# Interface edits in an antibody Fv against a bacterial PD(D/E)XK endonuclease domain-containing protein

The site on this bacterial PD(D/E)XK endonuclease domain-containing protein posed a problem of mixed chemistry. Lysines and arginines lay among acidic, hydroxyl-bearing and nonpolar side chains, so a binder had to cover the nonpolar surface while compensating polar groups for the water it displaced. All structures and binding effects here were computed rather than measured, and may be mistaken.

Target sequence: MFARVPYADLNSRQRENYNFHKLAARMADYGFNCIRLTDDWQGADFIAVHVDGETFLKVQLKGRLVIDRKYLGKQIYVAFLHGDEAYLYDHDAFVRHLETNGLIGDASVTWHDKGFRSWPSPPAWAITYLQDYRISA

Starting Fv: VH: EVQLVQSGAEVKKPGESLKISCKGSGYDFDYWWIGWVRQMPGKGLEWMGIIDPDDSYTRYSPSFQGQVTISADKSITTAYLQWSSLKASDTAMYYCARESDDAEGTLEYWGQGTLVTVSS VL: DIVMTQTPLSSPVTLGQPASISCRSSQSLLESDGDTYLSWLQQRPGQPPRLLIYKVSSRASGVPDRFSGSGAGTDFTLKISRVEAEDVGVYYCMQTFKEPYTFGGGTKVEIK

Co-folded model of the target and the binder:
Amino acid sequence: MFARVPYADLNSRQRENYNFHKLAARMADYGFNCIRLTDDWQGADFIAVHVDGETFLKVQLKGRLVIDRKYLGKQIYVAFLHGDEAYLYDHDAFVRHLETNGLIGDASVTWHDKGFRSWPSPPAWAITYLQDYRISA
Amino acid sequence: EVQLVQSGAEVKKPGESLKISCKGSGYDFDYWWIGWVRQMPGKGLEWMGIIDPDDSYTRYSPSFQGQVTISADKSITTAYLQWSSLKASDTAMYYCARESDDAEGTLEYWGQGTLVTVSS
Amino acid sequence: DIVMTQTPLSSPVTLGQPASISCRSSQSLLESDGDTYLSWLQQRPGQPPRLLIYKVSSRASGVPDRFSGSGAGTDFTLKISRVEAEDVGVYYCMQTFKEPYTFGGGTKVEIK
Repeated sequence: MFARVPYADLNSRQRENYNFHKLAARMADYGFNCIRLTDDWQGADFIAVHVDGETFLKVQLKGRLVIDRKYLGKQIYVAFLHGDEAYLYDHDAFVRHLETNGLIGDASVTWHDKGFRSWPSPPAWAITYLQDYRISA
Repeated sequence: EVQLVQSGAEVKKPGESLKISCKGSGYDFDYWWIGWVRQMPGKGLEWMGIIDPDDSYTRYSPSFQGQVTISADKSITTAYLQWSSLKASDTAMYYCARESDDAEGTLEYWGQGTLVTVSS
Repeated sequence: DIVMTQTPLSSPVTLGQPASISCRSSQSLLESDGDTYLSWLQQRPGQPPRLLIYKVSSRASGVPDRFSGSGAGTDFTLKISRVEAEDVGVYYCMQTFKEPYTFGGGTKVEIK
């Protein structure tokens, strides 16, 4: 009989693999087959290929909600796990949402200076936005 | 529980190299950034820089850019602070700290500190 | 760089009396997400720093309710409603709005 292993006992590489498999299992219900990429491929951790044969997503798997200038214009989706929930969002669409609502535009010195923002725990206004991008178990 | 355990005190001579460590436990190491803070004897706190252990993306305070190297090995849940050539002015207490669950960059969980003494 | 100015440099206090520490930043710490990235740290003698308050007024886990933070924009205050012997130490404000992150010069709280 195999015993469960607590997530906290996994090392960083094992946790990355665990998170990928958990996310990929959820995405399967949405018709996606997730294909992990080699370290040399720029811009994505994996490709999600839809059963329609025409939809391909370049996905970055992150430990938190992020926006980063290095993803702009590259058609990148970002996925992260928070609690029991998984989210998969279009990076540039999220950036446009934040700009439209005055959350990062010209008023955000951090975005203009650092070229990225992240939230270790998503704020309530972000969770409201992300409900439409939840990948349900 | 979140713990950061740093390597022990060091006594060095000018010109020597040094690499000190900060081992994290009780949390998902690669999901949380680690910062380094210097405290010179009898002085206040100075932010040195921060690292994302997931992809090793590192940012430095301008005062420390080129003076130290911040790195991490997520397979052993350890961050490092490293000098290629120590100076007497590097004598200080060095802390690692993990960022807060609720506020980016805010340093919530602190290591016990590593005292580095550099003297002839 | 954002300059953080603390006053007073030293605050001798009678046990059981309040203490108040001021911090001023050289520019607003209000981020476009609606949060203000100002925190307060306590460093007891011979110990590492300890987070007391984040985002101006939120107490970190395990911090007694005699500690409170307030302020907005560029002017911030840490209050200890009734100083206890264990509160002796140096208190720092810290901004994490813009890199390089910077600390105030510290305020020493001591029992007189």

Binder residues carry the prefix H: (heavy chain) or L: (light chain), and target residues carry none. Numbering is sequential along each chain. Each mutant was compared with the baseline, the best design up to that point.

## 1. H:D28S + L:E31D

Predicted affinity following H:D28S + L:E31D turned out much lower. H:D28 had formed a salt bridge with R15 and a hydrogen bond with Y7, while L:E31 had engaged R117 and S108 in the same two ways. The mutant could not be placed reliably, so the cost of removing one carboxylate and shortening the other's reach remained an inference.

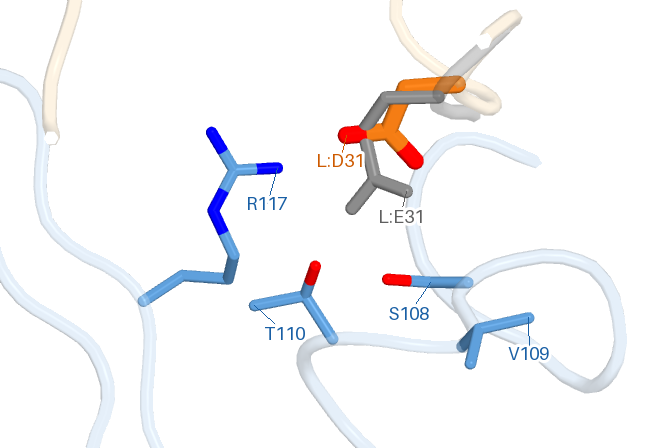
L:E31D laid onto the baseline pose, with the old side chain gray, the new one orange, and target S108, V109, T110 and R117 blue. Each close-up shows one of several predicted models, with close polar atoms joined by dashes; some don't hold up in repeat predictions, and the text doesn't count them.

## 2. H:W32Y + L:D33G

There was reason to expect that H:W32Y + L:D33G made binding much weaker. H:W32 had rested against P120, and L:D33 had paired with R117, hydrogen-bonded to W119 and touched W125. No dependable complex emerged. Glycine could supply none of those side-chain contacts, although the smaller heavy-chain ring may also have contributed.

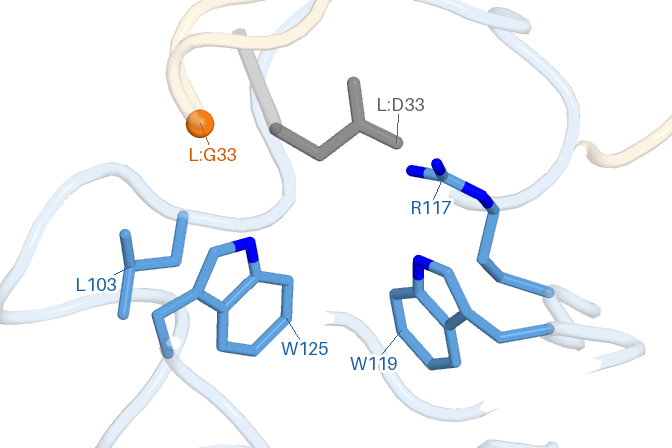
L:D33G with target L103, R117, W119 and W125.

## 3. L:Y37E + L:E99A

When L:Y37E + L:E99A was introduced, modelled affinity fell sharply. L:Y37 had hydrogen-bonded to R117, and L:E99 had formed a salt bridge with K114. The new geometry was uncertain, but the edits plausibly disturbed the hold on both basic residues at once.

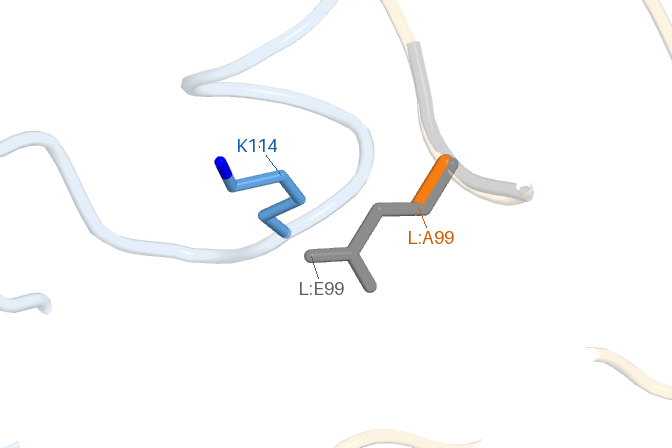
L:E99A laid onto the baseline pose beside target K114.

## 4. H:F29K + H:D30T + L:E31T

The computed verdict on H:F29K + H:D30T + L:E31T was reduced binding. H:F29 had only grazed S12 and R15, and H:D30 had lain against S12, near the like-charged E16. Threonine could not reproduce the salt bridge from L:E31 to R117, but with three edits and no trustworthy structure, the cause stayed unresolved.

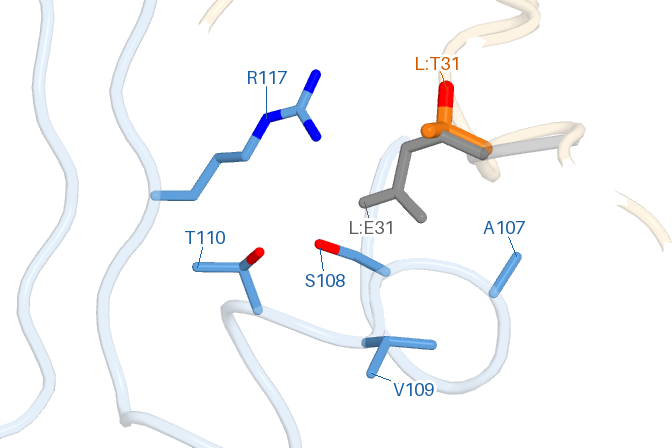
L:E31T with target A107, S108, V109, T110 and R117.

## 5. H:W33F + L:E31D

Affinity following H:W33F + L:E31D was predicted to be lower. H:W33 had lain against R64 and F116, and L:E31 against S108 and R117. Both replacements kept the chemical class but were smaller, suggesting a loss of reach that the uncertain model could not confirm.

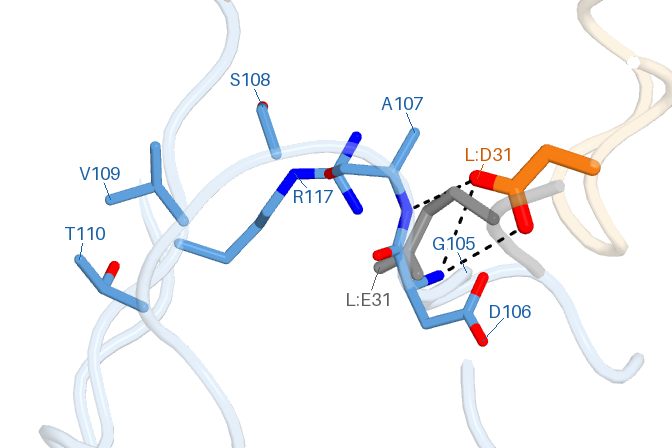
L:E31D with the target stretch G105 to T110, and R117.

## 6. L:E99I

L:E99I was expected to make binding weaker. The glutamate had both packed against K114 and paired with its charge. Although the mutant's placement was unreliable, this single edit suggested that nonpolar bulk was a poor substitute for an acid beside that lysine.

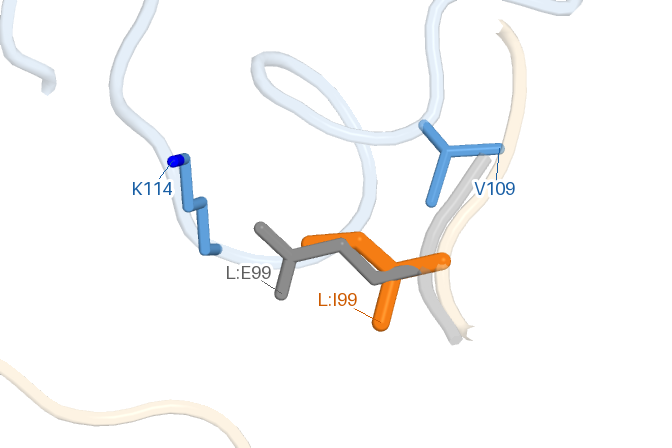
L:E99I with target V109 and K114.

## 7. H:D102Y + L:K98V

With H:D102Y + L:K98V in the binder, predicted affinity rose, and both edits entered the baseline. L:V98 kept the contact with V109 but gave up the salt bridge to D113. H:Y102 skimmed P120 and S121, much as the aspartate had skimmed S121.

Elsewhere, H:E104 gained hydrogen bonds to S118, while E16 lost both its like-charged neighbour H:D54 and its salt bridge with H:K74. The benefit may therefore have been indirect, and could not be assigned to either edit.

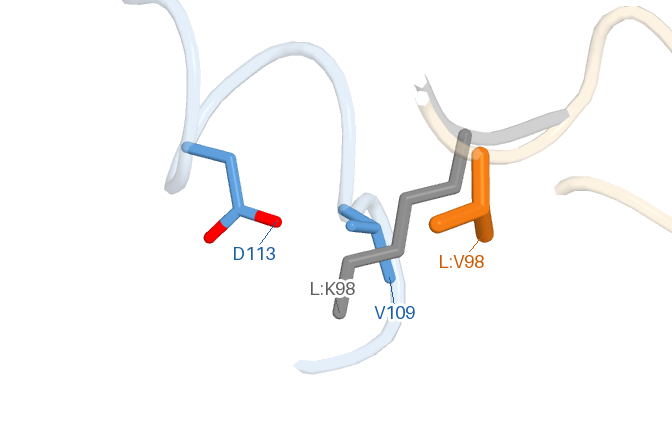
L:K98V with target V109 and D113.

## 8. H:G26E + L:F97L

The predicted verdict on H:G26E + L:F97L was essentially unchanged binding, and neither edit was kept. H:E26 retained the hydrogen bond to R15, which used the binder's backbone and needed no particular side chain. L:L97 lost the phenylalanine's packing against V109 and merely brushed T110. A new hydrogen bond from L:E31 to the V109 backbone may have compensated.

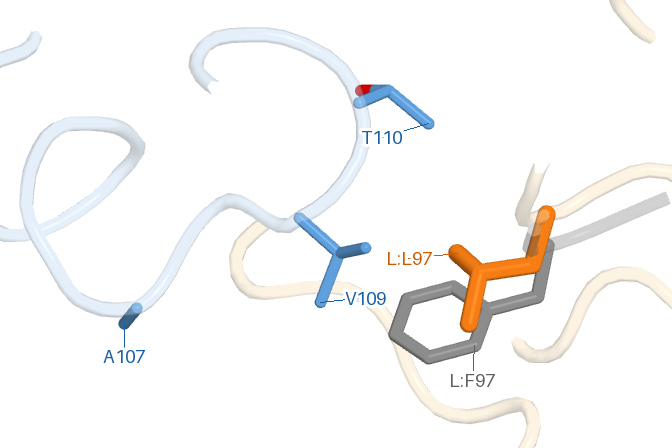
L:F97L with target A107, V109 and T110.

## 9. L:E31D

Computed affinity following L:E31D alone turned out lower. The shorter acid left S108 and R117, instead contacting G105 and hydrogen-bonding to the backbone of D106 and A107, close to the negative charge of D106. H:E104 also lost its salt bridge with K114. Charge alone appeared insufficient without the reach of glutamate.

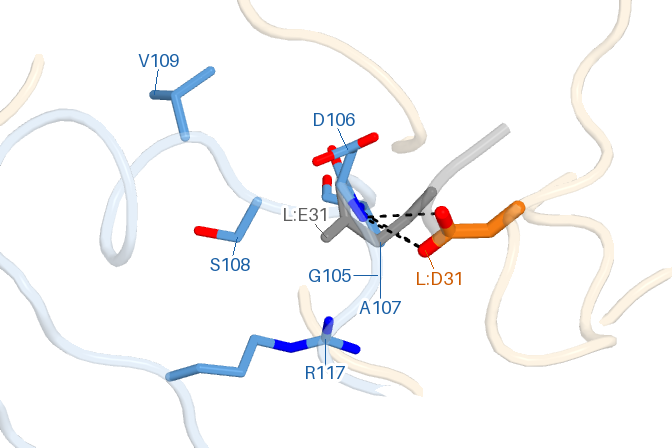
L:E31D with the target stretch G105 to V109, and R117.

## 10. L:S32P + L:V98K

There was reason to expect stronger binding from L:S32P + L:V98K, and both edits were carried forward. Proline gave up serine's hydrogen bond to the L103 backbone but nestled against A107 and S108 as well as L103. The restored lysine regained its salt bridge with D113.

L:D33 and L:Y37 gained packing against L103 and R117, respectively, although H:E104 lost its pairing with R117 and H:D54 again approached E16. A stiffer, better-fitting loop was one plausible explanation, and the recovered ion pair another.

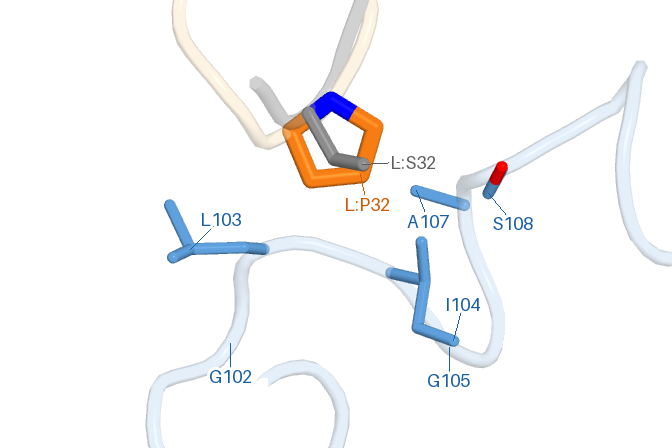
L:S32P with target residues including L103, A107 and S108.

## 11. H:R59E + H:D101S

When H:R59E + H:D101S was introduced, predicted affinity fell. The charge reversal removed a repulsion with K114, but H:E59 scarcely reached that lysine and lost the arginine's packing against F116. H:S101 gained a backbone hydrogen bond to S121, where the aspartate had made little contact.

H:Y57 also left F116, H:D54 lost its salt bridge with K62, and H:E104 switched partners from K114 to R117. The losses apparently outweighed the gains.

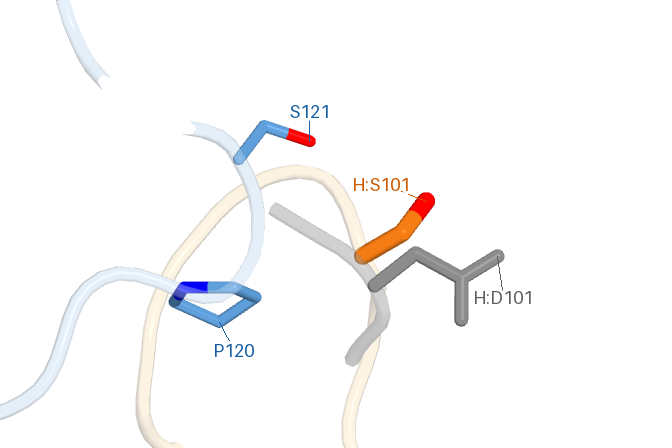
H:D101S with target P120 and S121.

## 12. H:E104Y

The modelled verdict on H:E104Y was greatly reduced binding. This CDR-H3 glutamate had paired with K114 and hydrogen-bonded to both the side chain and backbone of S118. No reliable arrangement was found for the mutant, but a bulky neutral ring was presumably unable to sustain that network.

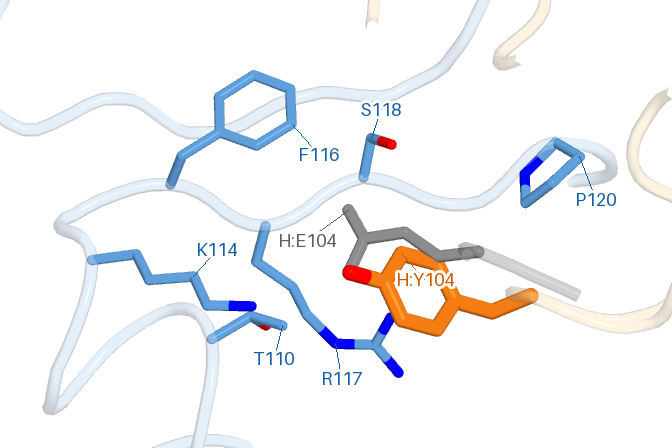
H:E104Y with target residues including K114, R117 and S118.

## 13. H:Y27K + H:S100R + H:E104D

Predicted affinity following H:Y27K + H:S100R + H:E104D turned out far lower. H:Y27 had bonded to R15 through its backbone, H:S100 had lightly touched P120, and H:E104 had held K114 and S118. Shortening that acid or adding positive charge near a largely basic surface could each have hurt, and the poorly defined complex did not distinguish them.

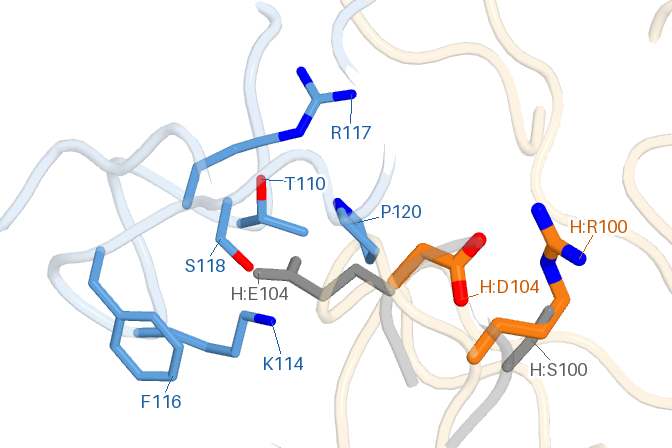
H:E104D + H:S100R laid onto the baseline pose, with target residues including K114, R117, S118 and P120.

## 14. H:D28T + H:T58I + L:F97I

H:D28T + H:T58I + L:F97I was expected to make binding much stronger, and all three edits joined the baseline. H:T28 traded the aspartate's bonds to Y7 and R15 for packing against E16, where a neutral side chain would avoid repulsion. L:I97 kept the contact with V109, and H:I58, like the threonine before it, made no steady contact.

H:E104 regained R117, and the backbone bond to R15 passed from H:Y27 to H:G26. H:D54 exchanged one acidic neighbour, E16, for another, D45, and H:Y57 lost contact with F116. These mixed changes did not explain so large a gain.

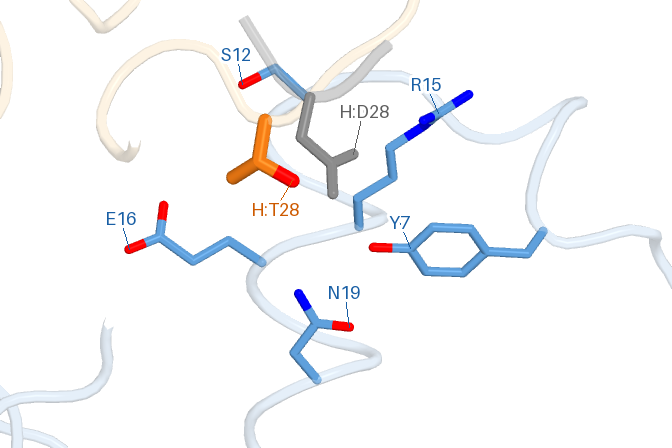
H:D28T with target Y7, S12, R15, E16 and N19.

## 15. H:D55G + L:E31Y

With H:D55G + L:E31Y in the binder, computed affinity dropped steeply. Glycine removed the salt bridge from H:D55 to K70. L:Y31 still hydrogen-bonded to S108 and T110, but lost the glutamate's bonds to the V109 and T110 backbone and its pairing with R117. L:D35 also lost its salt bridge with R117. A new one between L:E99 and K114 was apparently too little compensation.

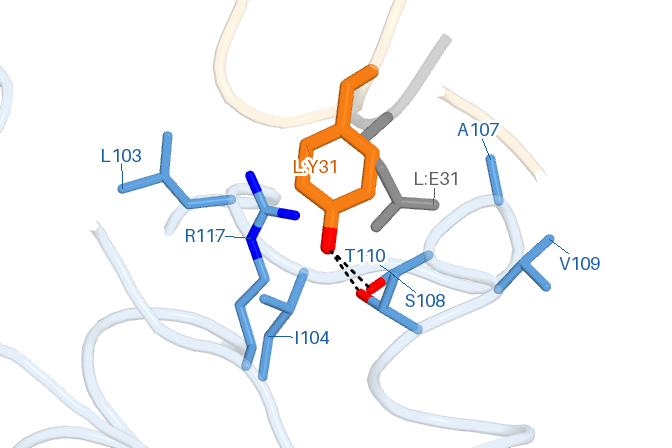
L:E31Y with target residues including S108, V109, T110 and R117.

## 16. L:Y37F

The predicted verdict on L:Y37F was improved binding, and the edit was kept. The ring still lay against T110 and R117, although the hydroxyl's bond to R117 disappeared, as did the salt bridge from L:E31 to that arginine. The contacts alone did not explain the gain. The hydroxyl may have cost more to desolvate than its hydrogen bond returned.

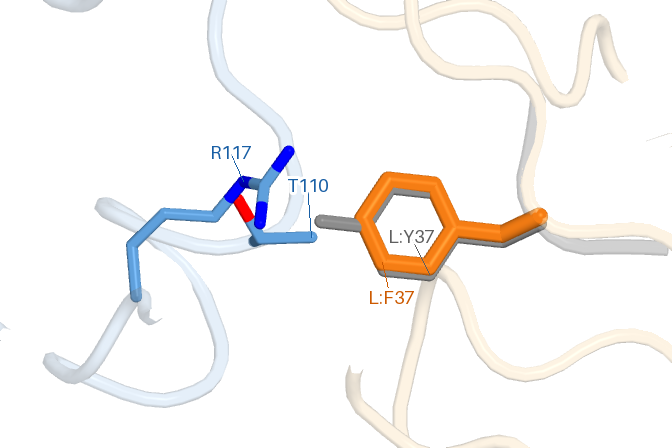
L:Y37F with target T110 and R117.

## Resulting design and target preferences

Mutant 16 was the best overall and was predicted to bind far better than the start. It carried H:D28T + H:T58I + H:D102Y + L:S32P + L:Y37F + L:F97I.

Final Fv: VH: EVQLVQSGAEVKKPGESLKISCKGSGYTFDYWWIGWVRQMPGKGLEWMGIIDPDDSYIRYSPSFQGQVTISADKSITTAYLQWSSLKASDTAMYYCARESDYAEGTLEYWGQGTLVTVSS VL: DIVMTQTPLSSPVTLGQPASISCRSSQSLLEPDGDTFLSWLQQRPGQPPRLLIYKVSSRASGVPDRFSGSGAGTDFTLKISRVEAEDVGVYYCMQTIKEPYTFGGGTKVEIK

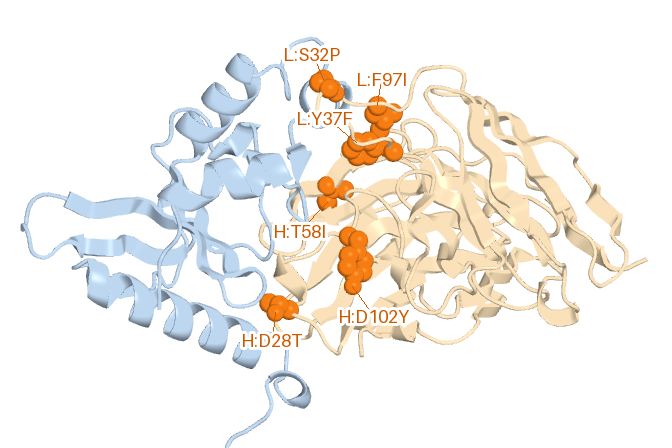
The whole final complex, with the target pale blue, the binder pale orange, and side chains that differ from the start as orange spheres.

The predictions favored acids facing the target's basic and hydroxyl-bearing residues. Single edits supported glutamate at H:E104 (facing K114, R117 and S118), L:E31 (S108 to T110) and L:E99 (K114). The final model also paired L:D33 and L:D35 with R117, H:D52 and H:D55 with K70, H:D54 with K62, and H:E99 with R64, although none of these was tested alone.

Around those charges, the predictions favored close packing, most clearly by the unhydroxylated ring of L:F37 against T110 and R117. The aromatic H:Y31, H:W32 and H:W33 covered K62 to R64, P120 and F116. L:P32 against the L103 loop, L:I97 against V109 and the neutral H:T28 against E16 were favored only in combination with other edits.

The predictions argued against shortening L:E31, replacing L:E99 with a nonpolar residue or H:E104 with tyrosine, and combinations that cut L:D33 or H:D55 back to glycine.